A tryptophan, flanked on its strand by a phenylalanine and a tyrosine, marked the binding site on this bacterial cupin 2 domain-containing protein. The binder was a nanobody (VHH), numbered here sequentially rather than by an antibody scheme. All structures and outcomes below were predicted by computation, and none was measured.

Target sequence: MPDNGNLLDRLPPPGGDESFDTLFERAGTRIERIVSHGHASPPGFWYDQEQAEWVIVVQGEAVLAFADGERREMRAGDWVTIAPHRRHRVESTGPATVWLAVHVDS

Starting nanobody: DVQLVESGGGLVQPGGSLRLSCAASGRTSSIYVMGWFRQAPGKEREFIGAINLRRRITYYAVSEKGRFTISRDNSKNTLYLQMNSLRPEDTAVYYCAAGLKNSFFPNIEDPDYWGQGTLVTVSS

Predicted structure:
């Protein structure tokens, strides 16, 4: 695993699936880059995960929706912490949207 | 190739519980996603939920109302489906599925491998 880089380098082009790249993983912590091009969670499902997640939109925009009805519109620089088992989905993303997500064991 | 073998199906009374297992064998290191589907008589196969093994993220169909829980045993390459408060409407053949792509599972076309299924009958 390289020990340095730039989140905005080598972005996958539009027209494919969302991209997920692990940047760092040690001792119950995993950091990944996510690249979205208008992607959204498929209709009819929720994420429900064991790890807490801290996620920031580095570039672009997105909307997160939570099963409790909360919606968060996120622009570049906006971040959110998602508690373990808090059901959520990605409602929408803009073109060339880059996220950084940190997953941590509780 | 990957082989998936489901077990744990059977006859259960309404309100009861069952735990289904899906043992994966073969080239299991290539699996990205494992999940569960079911098919009731006369109905189309429907998605229940899945786990993305690389990202360690579990997700469920919105129609699932918290009665079912997906888990796995990393050391045994085994996926579980815990089903509680079973109803006659849950009677179906339950299928384990696996995918080799870093993608979602909700459509029947998405998995690369399927188990043969295990029958769950919830008696009236």
């Amino acid at each position: 695993m390289p020990d340095n880089g730039n989140l905005l380098d080598r972005l996958p082009p539009p027209g494919g699936d969302e991209s997920f790249d692990t940047l760092f993983e040690r001792a119950g912590t995993r950091i990944e880059r996510i690249v979205s091009h208008g992607h959204a969670s498929p209709p009819g499902f929720w994420y429900d995960q064991e790890q807490a997640e801290w996620v920031i939109v580095v570039q672009g925009e997105a909307v997160l929706a939570f099963a409790d009805g909360e919606r968060r519109e996120m622009r570049a620089g906006d971040w959110v912490t998602i508690a373990p088992h808090r059901r959520h989905r990605v409602e929408s993303t803009g073109p060339a949207t880059v996220w950084l997500a940190v997953h941590v064991d509780s | 190739d990957v082989q998936l073998v489901e077990s744990g199906g059977g006859l259960v009374q309404p309100g009861g519980s069952l735990r289904l297992s899906c043992a994966a064998s073969g080239r299991t290191s290539s699996i990205y996603v494992m999940g569960w589907f079911r098919q009731a008589p006369g109905k189309e196969r429907e998605f229940i939920g899945a786990i993305n093994l690389r990202r360690r993220i579990t997700y469920y169909a919105v129609s699932e109302k918290g009665r079912f829980t997906i888990s796995r045993d990393n050391s045994k390459n085994t996926l579980y489906l815990q089903m509680n408060s079973l109803r006659p409407e849950d009677t179906a053949v339950y299928y384990c599925a696996a995918g080799l792509k870093n993608s979602f599972f909700p459509n029947i076309e998405d998995p690369d491998y399927w188990g043969q299924g295990t029958l769950v009958t919830v008696s009236s």

In the starting model, binder residues T58, Y60 and V62 formed backbone hydrogen bonds with target D48, W46 and G44, respectively. Binder R55 made a salt bridge to target E32, while CDR3 rested against target P42 and F45. Each mutant was compared with its parent sequence, the best design up to that point.

## Mutant 1

T to I at position 58 in CDR2 was combined with three CDR3 changes: P to R at 106, N to L at 107 and I to L at 108. Predicted binding was much stronger. Where the proline had touched target P42, R106 formed a salt bridge with target D17, and L108 added a hydrophobic contact with target F45. I58 kept the backbone bond, and position 107 still had no stable partner. Binder R55, R56 and F105 also gained contacts with target R30, Q51 and P42, respectively. No single change could be credited, and all four were carried forward.

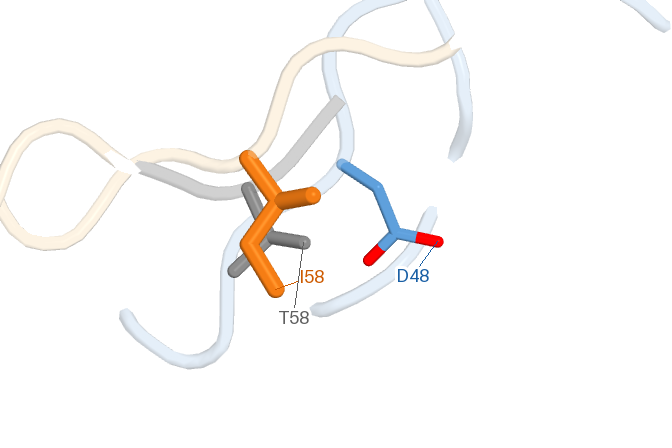
T to I at position 58 beside target D48, with the old side chain gray, the new one orange and the target blue. The close-ups each come from a single predicted structure, whose polar contacts are dashed; only those that persist from model to model count as bonds in the text.

## Mutant 2

Changing I to Y at position 57, I to H at 58, S to K at 103 and F to L at 105 was predicted to destabilize the complex greatly. Binder I57 had fitted against target Y47 and Q49, where a tyrosine may have been too bulky. The mutant could not be placed reliably on the target, so the cause remained uncertain.

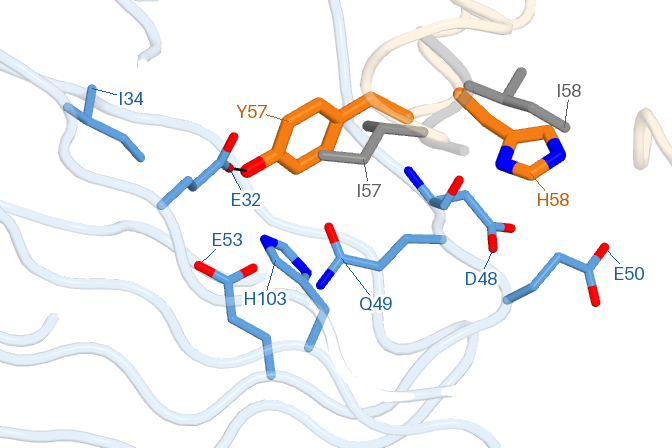
I to Y at 57 and I to H at 58, near target D48, Q49 and E50.

## Mutant 3

R to H at position 55 in CDR2 made predicted binding far weaker. The arginine had lain against target F20 and R30, made a backbone hydrogen bond to the latter and paired with target E32. No dependable binding geometry remained. Histidine, shorter and mostly neutral, probably could not replace that reach and charge.

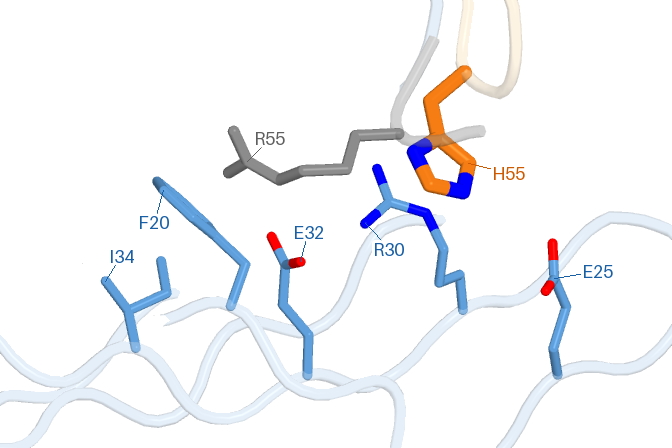
R to H at 55, with target F20, R30 and E32.

## Mutant 4

With I changed to L at position 58, the nanobody was predicted to bind much worse, and its placement became uncertain. The isoleucine had bonded to target D48 through its backbone, which leucine could also do, so the contacts did not explain the loss.

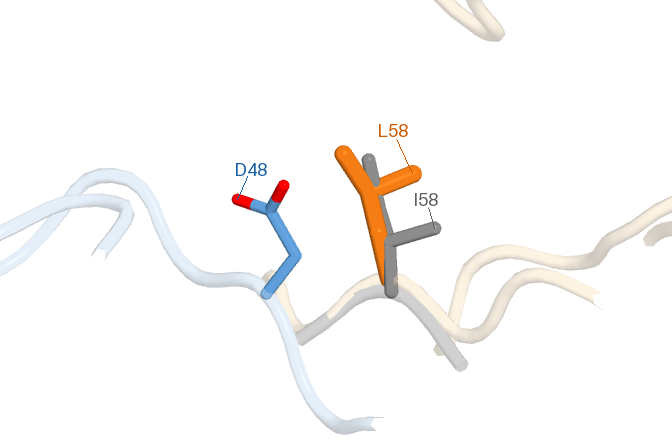
I to L at 58, beside target D48.

## Mutant 5

I to V at position 57 accompanied three reversions: I to T at 58, R to P at 106 and L to I at 108. The mutant was inferior by the score. The smaller V57 kept target Y47 but lost Q49, P106 gave up the salt bridge to target D17, and I108 only grazed target F45. T58 retained the backbone bond. Any of these losses could have contributed.

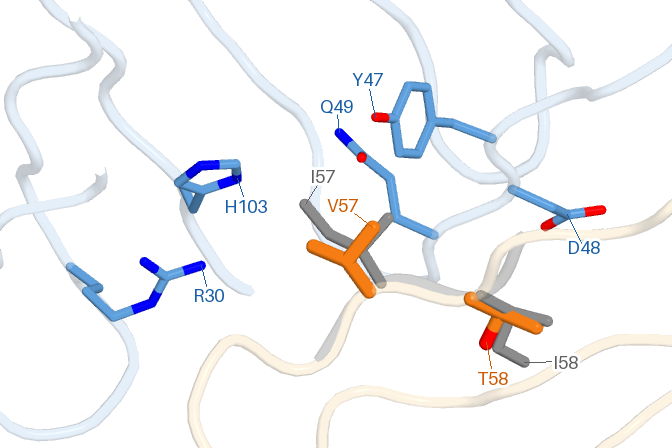
I to V at 57 and I to T at 58, with target Y47, D48 and Q49.

## Mutant 6

S to R at position 103 in CDR3 was predicted to destabilize the complex severely. The serine had sat against target D17. Although arginine offered a complementary charge, no reliable arrangement emerged, perhaps because the long side chain did not fit.

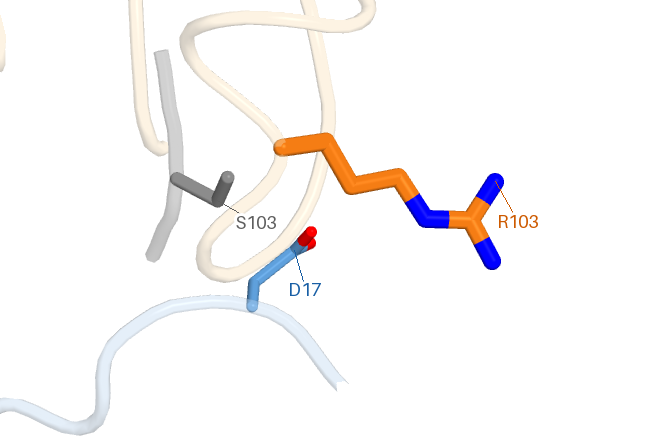
S to R at 103, near target D17.

## Mutant 7

This mutant carried R to M at position 55, R to Y at 56, N to S at 102 and R to F at 106. Predicted binding was much weaker, with no trustworthy placement. The three arginines had paired with target E32, D105 and D17, whereas N102 had only brushed target F20. Removing so much positive charge opposite an acidic surface was a likely cause.

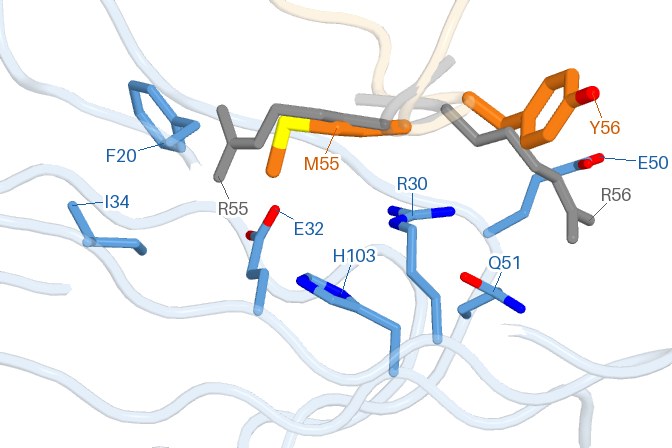
R to M at 55 and R to Y at 56, with target F20, E32 and Q51.

## Mutant 8

S to M at position 103 was far inferior by the score. The serine's contact with target D17 gave way to an unresolved complex. Since neutral methionine fared like arginine, size seemed a better explanation than charge.

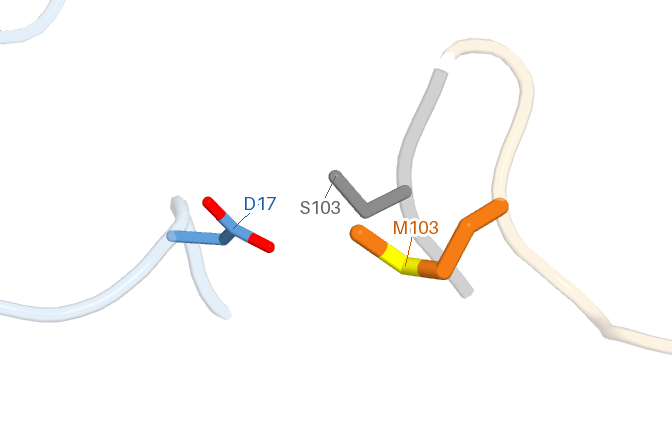
S to M at 103, next to target D17.

## Mutant 9

After changes of R to L at position 54, I to V at 58, Y to D at 59 and F to Y at 105, the nanobody was predicted to bind far worse. Binder Y59 had covered target F45, W46 and Y47, an aromatic patch poorly suited to a small, charged aspartate. Without a credible model of the complex, however, the other changes could not be excluded.

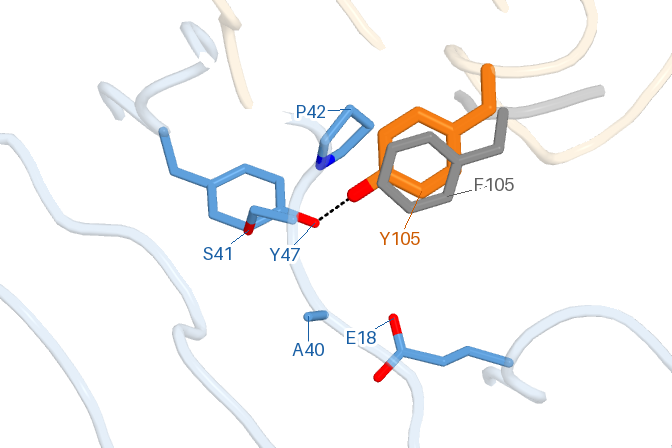
F to Y at 105, with target S41, P42 and Y47.

## Mutant 10

R to Y at position 54, R to L at 55, Y to W at 59 and N to M at 102 together weakened predicted binding sharply, leaving the orientation undetermined. Binder R54 and N102 had made only marginal contacts. More plausibly, L55 could not replace the salt bridge to target E32, or the larger W59 crowded the target's aromatic patch.

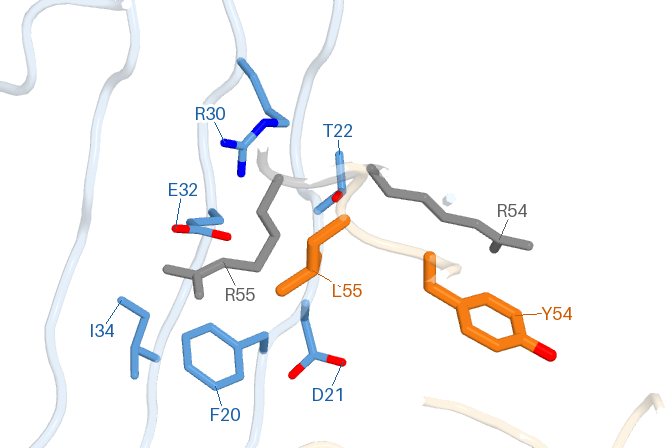
R to L at 55 and R to Y at 54, near target F20, R30 and E32.

## Mutant 11

M to L at position 34 in CDR1 was predicted to stabilize the complex. Neither residue made lasting contact with the target, so the interface offered no explanation. This position usually points into the nanobody core, where leucine may have supported the loops better. The mutant became the parent sequence.

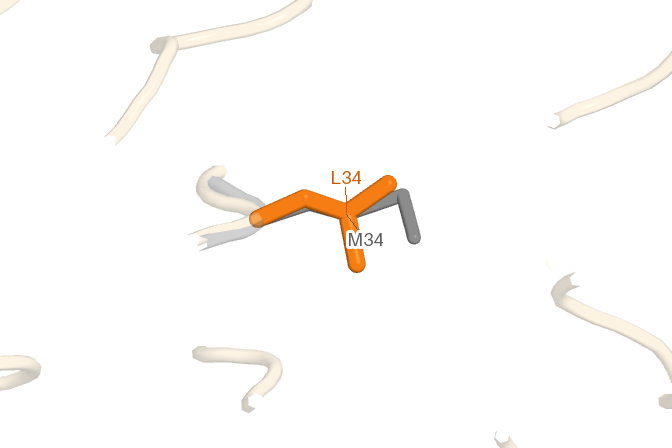
M to L at 34, with no target residue near enough to draw.

## Mutant 12

The changes were R to I at position 54, R to K at 55, Y to H at 59 and S to T at 103. The result was far inferior by the score and had no well-defined binding mode. K55 preserved the charge that had faced target E32, but not arginine's flat, hydrogen-bonding head, and H59 offered the target's aromatic patch a smaller ring. Their effects could not be separated from the rest.

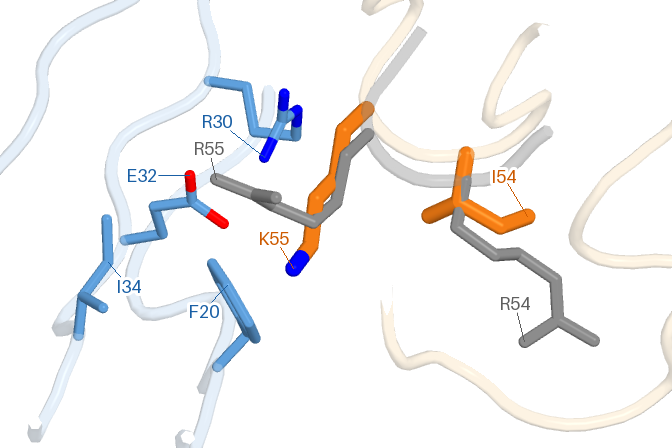
R to K at 55 and R to I at 54, with target F20, R30 and E32.

## Mutant 13

Within CDR3, L to E at position 100, N to D at 102, F to M at 105 and E to K at 109 gave weaker predicted binding. M105 gained a contact with target P42, while the other three stayed at or beyond the interface's edge. However, binder R55 lost its salt bridge to target E32, and I57 lost target Q49, suggesting an indirect disturbance of CDR2.

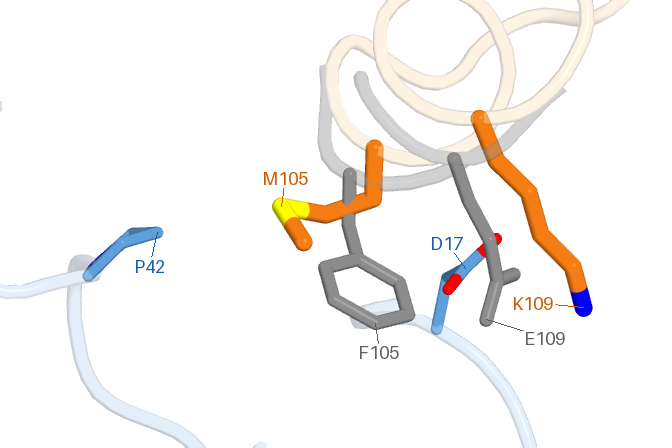
F to M at 105 and E to K at 109, with target D17 and P42.

## Mutant 14

R to K at position 106 was predicted to destabilize the complex. Lysine scarcely reached target D17, and the salt bridge disappeared, although binder S103 gained a hydrogen bond to that aspartate. Charge alone was apparently insufficient without arginine's length and geometry.

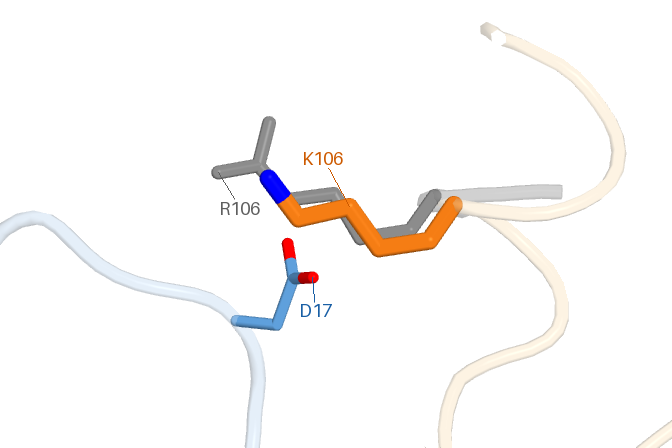
R to K at 106, beside target D17.

## Mutant 15

Combining V to I at position 33, L to I at 34, L to E at 100 and L to F at 107 made predicted binding much weaker. None of these positions held a stable target contact before or after. Elsewhere, binder R55, I57 and Y59 lost packing against target R30, Q49 and W46, respectively, while binder V62, S103 and F104 gained contacts. Altered loop support may have shifted the interface.

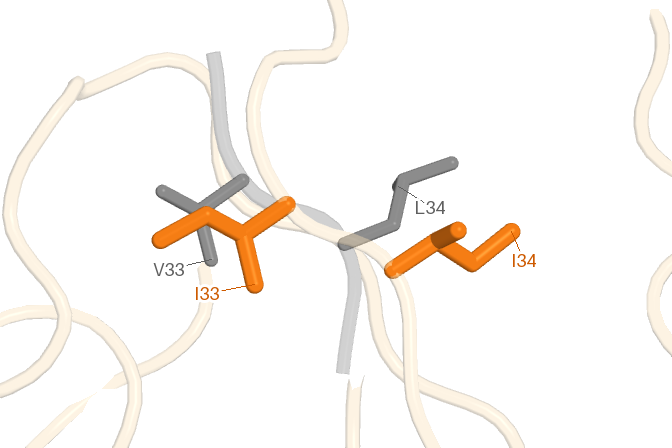
V to I at 33 and L to I at 34, with no target residue close enough to show.

## Mutant 16

With R changed to H at position 56 in CDR2, the nanobody was predicted to bind far worse. Arginine had leaned on target Q51 and formed a salt bridge with target D105. Histidine merely skimmed target E25, R30, Q49 and E50, presumably lacking the length and charge to maintain that pair.

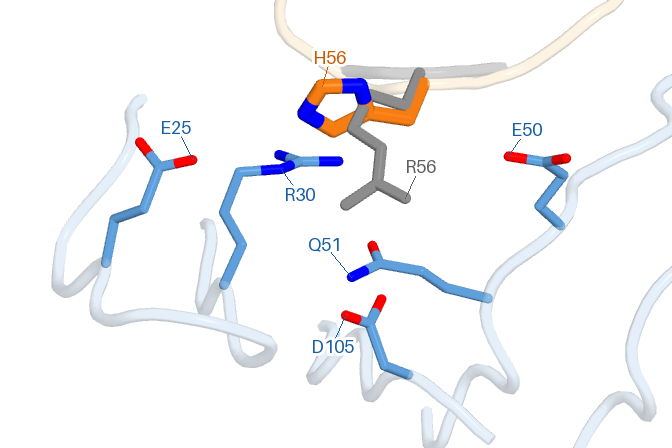
R to H at 56, with target E50, Q51 and D105.

## Mutant 17

R to D at position 56, I to M at 58, S to N at 103 and L to V at 108 were jointly predicted to destabilize the complex greatly. M58 and V108 preserved their contacts, and N103 gained a hydrogen bond to target D17, though binder R106 lost its packing there. D56 lost target Q51 and D105 and brought a negative charge near target E50, making the charge reversal a likely contributor.

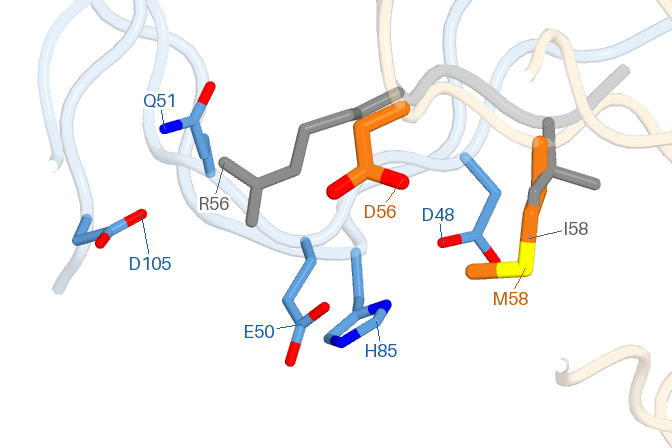
I to M at 58 and R to D at 56, near target D48, E50 and D105.

## Mutant 18

R to Y at position 106 was inferior by the score. Like lysine, tyrosine made only glancing contact with target D17. Binder S103 again gained a hydrogen bond there, which seemingly did not compensate for the lost salt bridge.

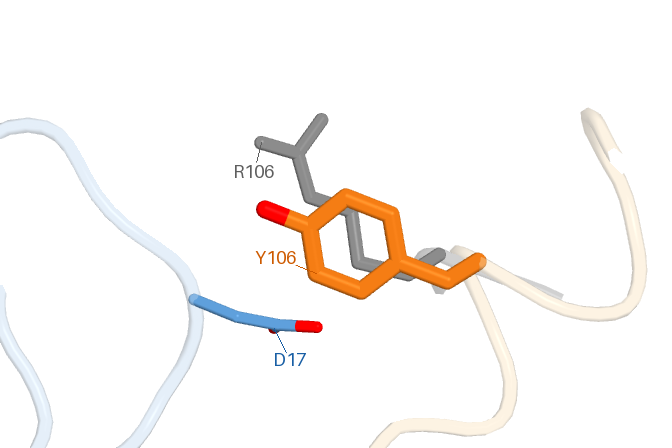
R to Y at 106, next to target D17.

## Mutant 19

L to E at position 100, F to L at 104, F to A at 105 and R to K at 106 left predicted binding far weaker, with no reliable placement. Binder F104 had rested on target Y47, and R106 had paired with target D17. Replacing both may have loosened CDR3, though no change was isolated.

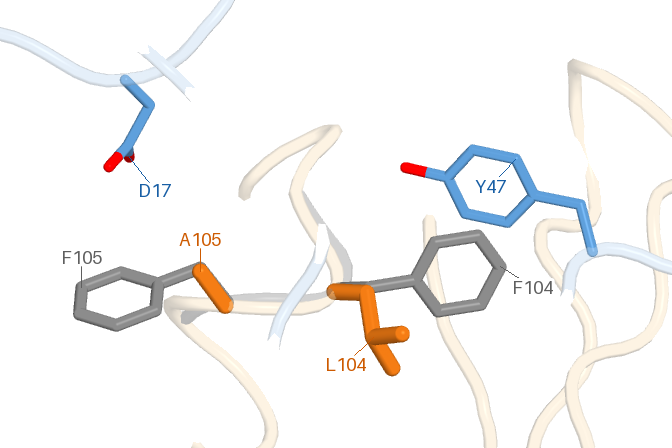
F to L at 104 and F to A at 105, with target D17 and Y47.

## What the predictions favored

The best design was mutant 11, which carried I58, R106, L107 and L108 from mutant 1, together with L34. It was predicted to bind far better than the starting nanobody, although its interface was modelled with only moderate confidence.

Final sequence: DVQLVESGGGLVQPGGSLRLSCAASGRTSSIYVLGWFRQAPGKEREFIGAINLRRRIIYYAVSEKGRFTISRDNSKNTLYLQMNSLRPEDTAVYYCAAGLKNSFFRLLEDPDYWGQGTLVTVSS

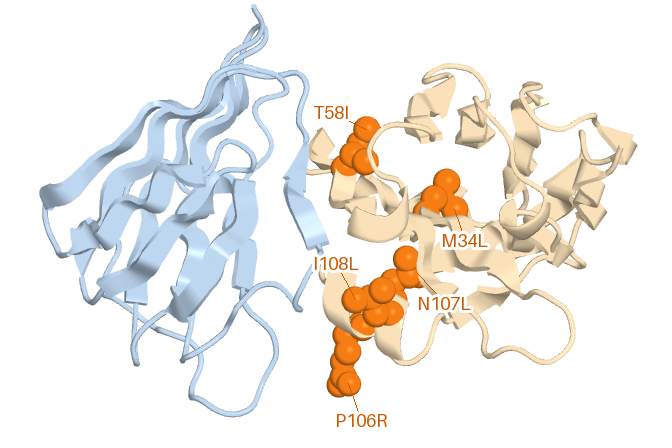
The final complex, with the target pale blue, the binder pale orange and side chains that differ from the start as orange spheres.

The predictions favored a binder whose backbone at positions 58, 60 and 62 paired with target D48, W46 and G44. Aromatic and aliphatic side chains, notably binder I57, Y59, V62, F104 and L108, covered the target's F45, W46 and Y47. Around this patch, arginines at binder positions 55, 56 and 106 reached target E32, D105 and D17, and every single replacement tried at those positions weakened predicted binding.

The models also preferred isoleucine to leucine at binder position 58, and leucine to methionine at 34. They argued against long side chains at binder position 103, against removing positive charge opposite the target's carboxylates, and against assuming that lysine could stand in for arginine.